# Fitting a nanobody to a bacterial four-helix bundle

A tryptophan sits near the start of one helix in this bacterial four-helix bundle protein, offering a broad aromatic surface with a glycine one turn away. The starting binder, a nanobody, covered this patch and its surroundings.

Target sequence: MEYQDIDERTFKFSVRVIKMVLCLPNNVASWKIGGQVISSSTSINSNIVHARAGISKKDFVNHMRIALKEGKETKRWLEMIVAANLMNFKRLELLIKESNEIICILVTIIKKSIKSKY

Starting nanobody: QVQLQESGGGLVQAGGSLRLSCAASGTIYRIFMMGWYRQAPGKERELVAGIVLMDKTKYADSVKGRFTISRDNAKNTVYLQMNSLKPEDTAVYYCAVFVRESETSSTAEEYWGQGTQVTVSS

Backbone model:
Amino acid sequence: MEYQDIDERTFKFSVRVIKMVLCLPNNVASWKIGGQVISSSTSINSNIVHARAGISKKDFVNHMRIALKEGKETKRWLEMIVAANLMNFKRLELLIKESNEIICILVTIIKKSIKSKY
Amino acid sequence: QVQLQESGGGLVQAGGSLRLSCAASGTIYRIFMMGWYRQAPGKERELVAGIVLMDKTKYADSVKGRFTISRDNAKNTVYLQMNSLKPEDTAVYYCAVFVRESETSSTAEEYWGQGTQVTVSS
Repeated sequence: MEYQDIDERTFKFSVRVIKMVLCLPNNVASWKIGGQVISSSTSINSNIVHARAGISKKDFVNHMRIALKEGKETKRWLEMIVAANLMNFKRLELLIKESNEIICILVTIIKKSIKSKY
Repeated sequence: QVQLQESGGGLVQAGGSLRLSCAASGTIYRIFMMGWYRQAPGKERELVAGIVLMDKTKYADSVKGRFTISRDNAKNTVYLQMNSLKPEDTAVYYCAVFVRESETSSTAEEYWGQGTQVTVSS
């Protein structure tokens, strides 16, 4: 998987998270956690878009680090949904796996960018 | 800080209509979710309708087909059009929003309105 695909991949991931949240129970706890995970997942893609629009490597790395942080937060919220029995693991398994893959890709991109001096 | 201003509640006869509105103002970078909740005496607060990014919506089963949630992004305002009202719709209705106050904020902040009474007489 090349890092050039990460924009589209994170966009599609956030759409999947939004659709999942709409399937949660109609209780206040589900909507509180749902609001947080929508915020974090959509911010992954938003920060990648801002990183590519940046004028410097420093701006790029800073936005990618924020995207990574949001990816880790998204994974935690997805795991909390399972732990609180708001949706079973089998239904969220592929979303959680995708969040891990996105995190790994972002780590790789950041490492390459820091090592690049040109 | 975000402030919510609710309006549109009141007393109405069964079968009637009301339109609730809730305007969010203050330090707002992005609103991720807006919704209406209600609480009748002696009952738990429940979601009535929510609207999230890309104008995707969700409704409680008890209000589907009768209530419509919508938003005006330019005004940071959410509306709840309530038609064919029933006495069981009687409750205090609360607006709630999830917002980030800055681009660099790490979490969304949740704000609730003070509530507006809706009373449906038979």

All structures and binding outcomes here were computed, not measured. Each variant was built on the best design so far and compared with it. Numbering runs sequentially along each chain rather than following an antibody scheme.

## Lys58 to Arg

The modeled complex suggested that swapping Lys58 to Arg loosened binding. In CDR2, the lysine had hydrogen-bonded to the target's Asn26 and the backbone of Leu22 and Leu24, while lying against Trp31. Arginine traded the Leu22 bond for one to Val21 and left Trp31, so its broader tip probably fitted this helix end less well.

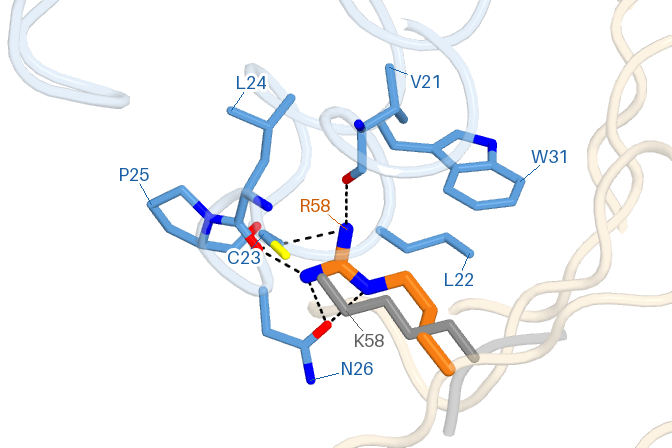
Lys58 to Arg, with the old side chain gray, the new one orange, and target residues including Leu22, Asn26 and Trp31 blue. Dashes in these pictures mark polar contacts in a single prediction; the text follows the consensus of the predictions, so the two can differ.

## Lys58 to Pro

With Lys58 changed to Pro, predicted binding fell sharply, and no reliable pose emerged. Proline cannot donate the hydrogen bonds that lysine made, and it may also have distorted the binder's strand.

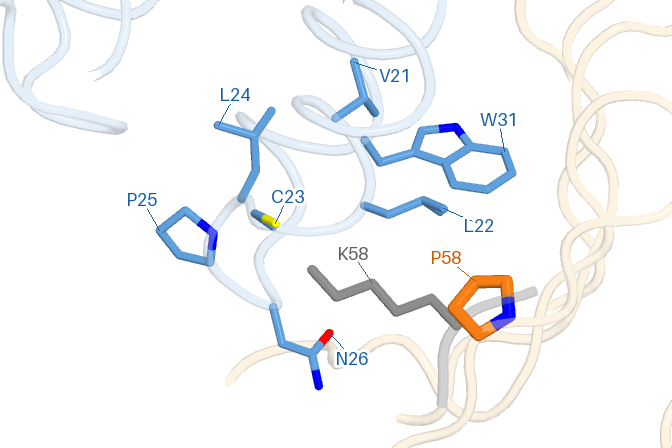
Lys58 to Pro near the target's Leu22, Leu24 and Asn26.

## Phe98 to Arg

Built into CDR3, the Phe98 to Arg swap greatly weakened predicted binding. The ring had rested on the target's Trp31, Lys32, Gly35 and Gln36, whereas the variant could not be placed with confidence. A charged group was probably a poor substitute on this flat surface.

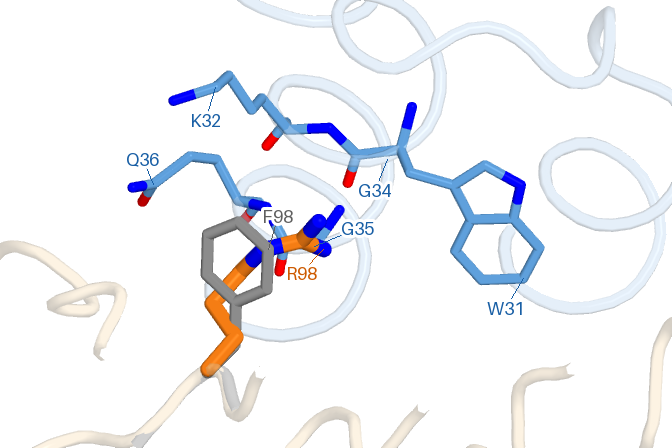
Phe98 to Arg, overlaid on the earlier design's pose, near the target's Trp31, Lys32 and Gly35.

## Met54 to Val

Modeling suggested that Met54 to Val left binding about the same. This CDR2 methionine had touched the target's Val15, while the shorter valine made no consistent contact. That interaction appeared dispensable, and methionine stayed.

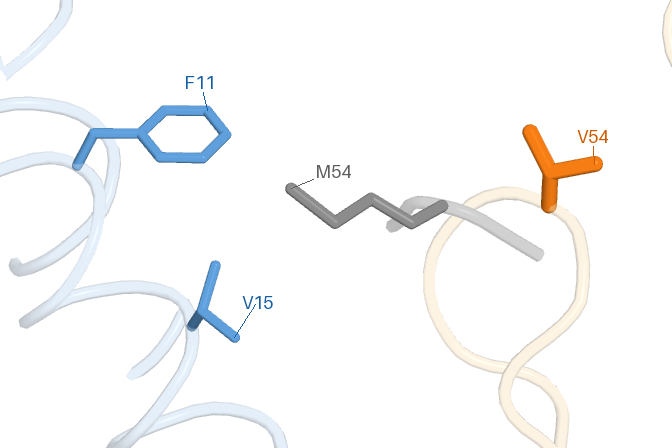
Met54 to Val beside the target's Phe11 and Val15.

## Phe32 to Ser and Tyr59 to Phe

With Phe32 to Ser and Tyr59 to Phe together, predicted binding dropped. In CDR1, serine kept the ring's contact with the target's Ser39 but lost Ile38. Position 59, in CDR2, only grazed the target's Asn26 either way. Lost hydrophobic packing was a plausible cause, though neither swap was tested alone.

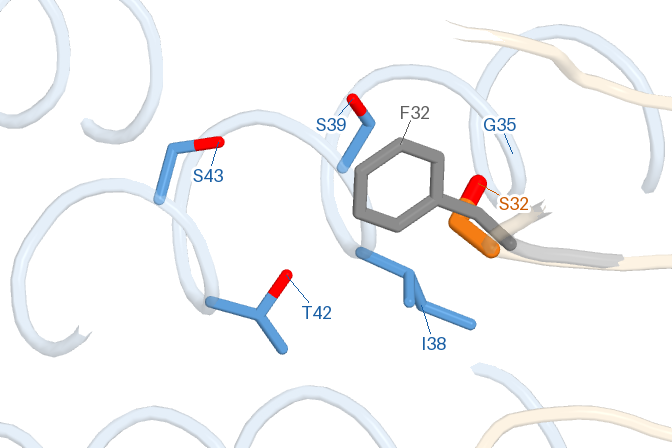
Phe32 to Ser near the target's Ile38 and Ser39.

## Met33 to Ser

Introduced into CDR1, Met33 to Ser loosened predicted binding severely, leaving no dependable pose. Methionine had covered the target's Trp31 and Gly35. Glycine has no side chain to meet a partner halfway, so the small, polar serine probably left a gap.

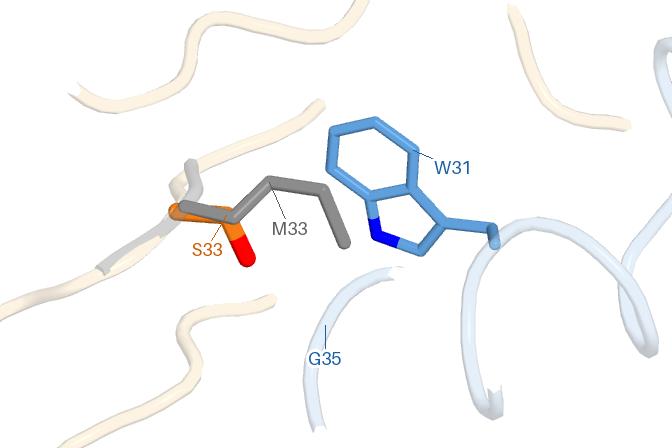
Met33 to Ser facing the target's Trp31 and Gly35.

## Glu110 to Tyr

The model indicated that Glu110 to Tyr weakened binding. This CDR3 glutamate had formed a salt bridge with the target's Lys32. Tyrosine lay against Lys32 and Trp31 without that pairing, and the binder's Phe98 lost touch with Lys32. The bulky ring may have disturbed the neighboring packing.

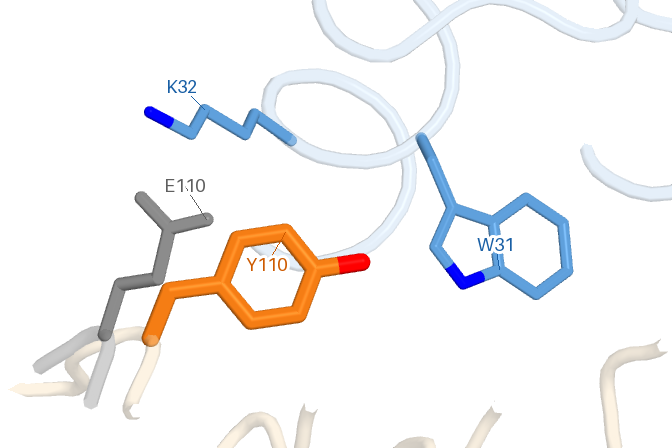
Glu110 to Tyr beside the target's Trp31 and Lys32.

## Met54 to Leu

For Met54 to Leu, predicted binding stayed roughly level. Leucine only brushed the target's Val15 and Ile18. Like valine, it suggested a tolerant position at the interface's edge, and it was not kept.

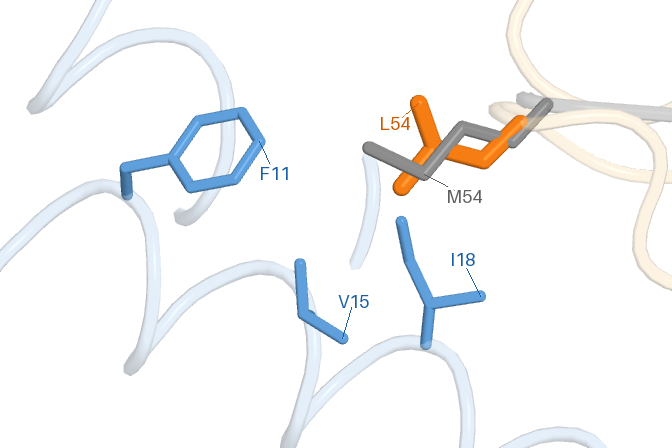
Met54 to Leu near the target's Val15 and Ile18.

## Phe98 to Asp

Placed in the best design so far, Phe98 to Asp cut predicted binding heavily, and no credible pose was found. With both charges now faring badly, the likeliest reading was that the target's Trp31 and Gly35 needed a broad nonpolar partner.

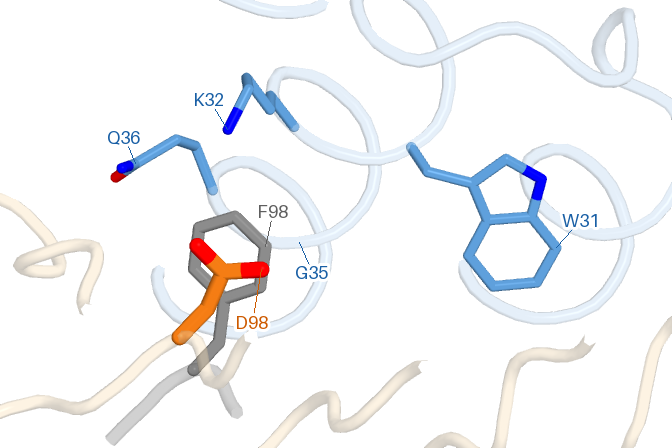
Phe98 to Asp near the target's Trp31, Lys32 and Gly35.

## Glu103 to Thr and Glu110 to Leu

The modeled complex suggested that Glu103 to Thr with Glu110 to Leu scarcely changed binding. In CDR3, threonine gave up the hydrogen bond to the target's His50, while leucine touched Lys32 without a salt bridge. Neither polar interaction looked essential, although the swaps could have offset each other. Both glutamates stayed.

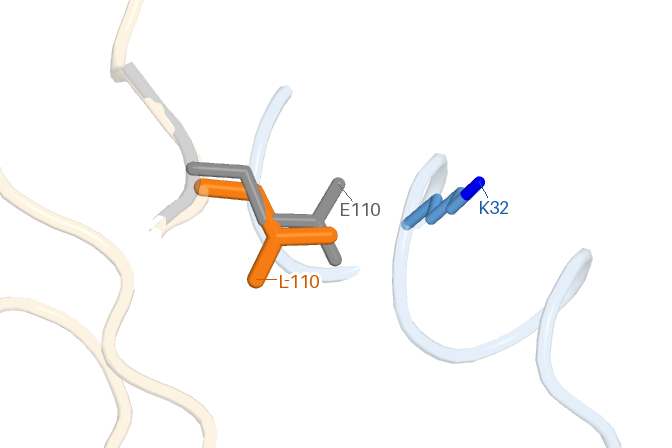
Glu110 to Leu beside the target's Lys32.

## Lys56 to Phe

With Lys56 swapped to Phe, predicted binding rose. This CDR2 lysine had packed only against the target's Leu22, but the ring also reached Ile18 and Lys19. It probably buried more nonpolar surface while removing a positive charge near Lys19.

Elsewhere, the binder's Leu47 gained a backbone hydrogen bond with the target's Asn26, and the binder's Arg100 lost its salt bridge to Glu70. This variant became the best design so far.

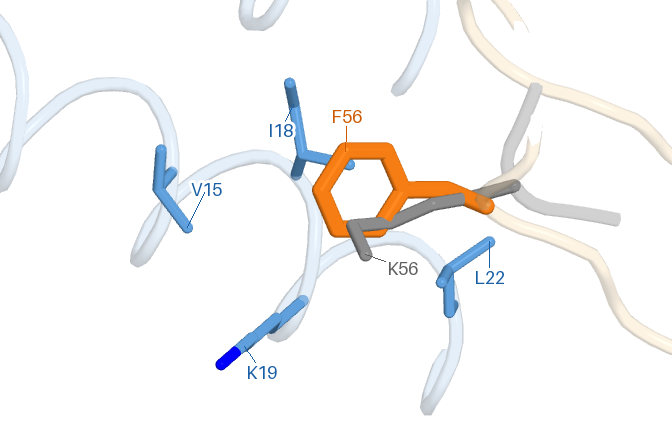
Lys56 to Phe beside the target's Ile18, Lys19 and Leu22.

## Gly50 to Asp

Engineered into CDR2, Gly50 to Asp weakened predicted binding drastically, with no trustworthy pose. Glycine had made only glancing contact with the target's Trp31. Its value probably lay in leaving room, which aspartate would fill with a poorly solvated charge.

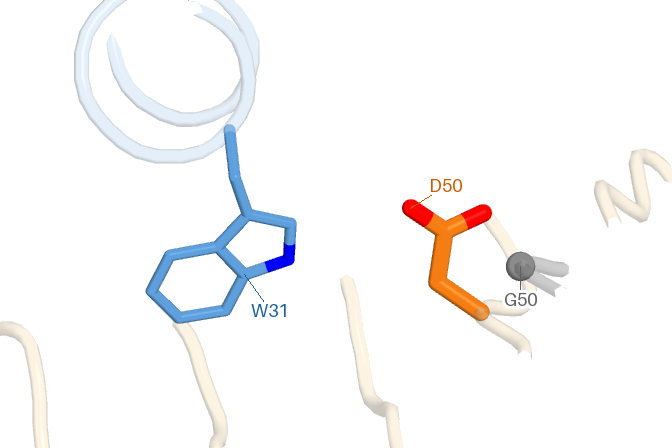
Gly50 to Asp near the target's Trp31.

## Ser105 to Asp

Modeling indicated that Ser105 to Asp tightened binding. This CDR3 position lost its backbone hydrogen bond to the target's Ser43, and the new negative charge sat near Glu70, normally an unfavorable arrangement. The binder's Ser106 gained contact with Ser39, and its Met33 with Gly34. The loop may have settled differently, but the contacts did not clearly explain the gain. Asp105 was carried forward.

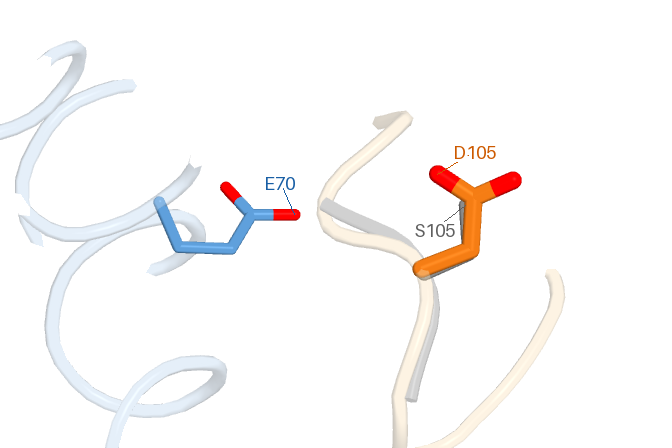
Ser105 to Asp near the target's Glu70.

## Arg30 to Ser and Glu110 to Asp

With Arg30 to Ser and Glu110 to Asp combined, predicted binding went up. Position 30, in CDR1, had no lasting target contact before or after. The shorter acid at 110 kept the salt bridge to the target's Lys32 and added packing and a hydrogen bond with Trp31, which the binder's Trp112 now touched too. This suggested a closer fit, but neither swap could be credited alone. Both were kept.

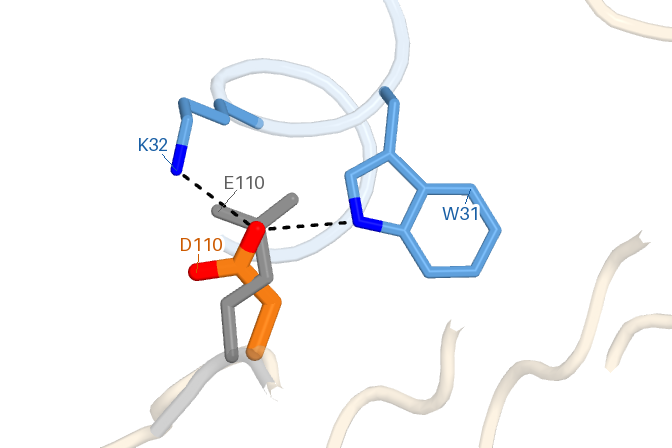
Glu110 to Asp beside the target's Trp31 and Lys32.

## Ala96 to Ile and Glu103 to Tyr

Added together in CDR3, Ala96 to Ile and Glu103 to Tyr loosened predicted binding. Position 96 touched the target's Trp31 either way. Tyrosine spread across the target's Ser46, Asn47, His50 and His63 but lost the hydrogen bond to His50, and the binder's Thr104 left Asn47. Crowding at either position could have been responsible, and the pair was discarded.

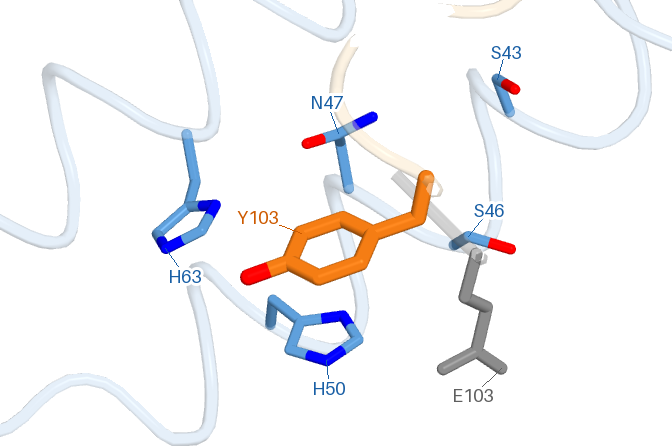
Glu103 to Tyr near the target's Ser46, Asn47, His50 and His63.

## Met33 to Phe

The modeled complex suggested that Met33 to Phe greatly loosened binding. The ring kept no stable hold on the target's Trp31 or Gly35, and the binder's Leu47 lost its backbone-to-backbone bond with Asn26. Taken with serine, this implied a space that suited methionine's length and flexibility rather than simple bulk.

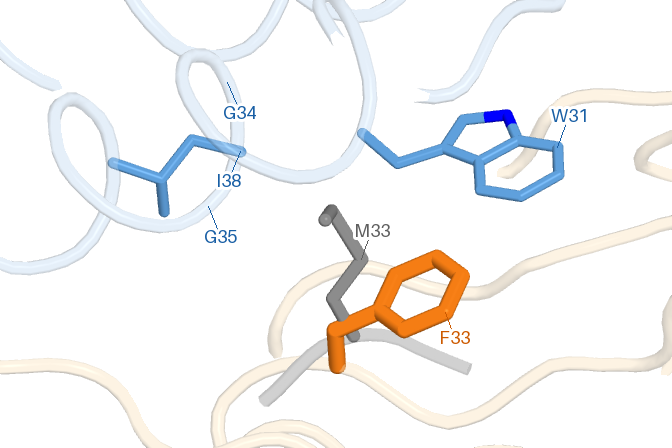
Met33 to Phe near the target's Trp31 and Gly35.

## The resulting design

The best design overall carried Arg30 to Ser, Lys56 to Phe, Ser105 to Asp and Glu110 to Asp. It had a confidently modeled interface and was predicted to bind far better than the starting nanobody.

Final nanobody: QVQLQESGGGLVQAGGSLRLSCAASGTIYSIFMMGWYRQAPGKERELVAGIVLMDFTKYADSVKGRFTISRDNAKNTVYLQMNSLKPEDTAVYYCAVFVRESETDSTAEDYWGQGTQVTVSS

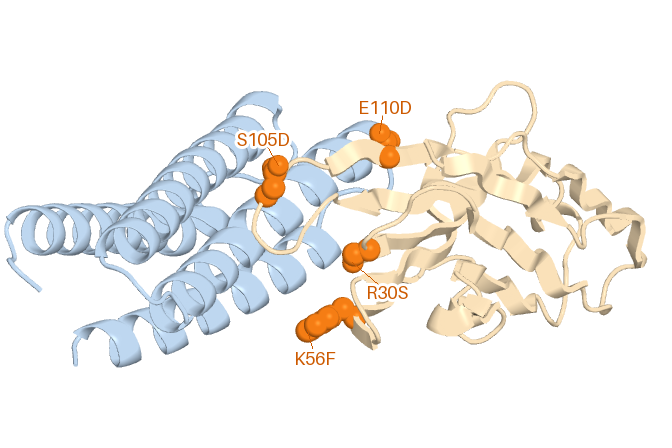
The final complex, with the target pale blue, the binder pale orange and the changed side chains as orange spheres.

## What this target wants

The predictions favored closely fitted nonpolar cover for the target's Trp31 and Gly35: flexible methionine at binder position 33, phenylalanine at 98, and glycine leaving room at 50. They also favored an aromatic ring at 56 against the target's Ile18, Lys19 and Leu22, and lysine at 58 to bond with the neighboring backbone and Asn26.

Evidence from paired swaps more tentatively supported Phe32 against the target's Ile38, and Asp110 beside Trp31 and Lys32. Asp105 was favored for unclear reasons, while position 54 accepted each hydrophobic residue tried.

The models argued against charges at binder positions 50 and 98, serine or phenylalanine at 33, arginine or proline at 58, and tyrosine at 110. Touching more of the target did not reliably improve predicted binding, and the shape of each side chain seemed to matter as much as its chemistry.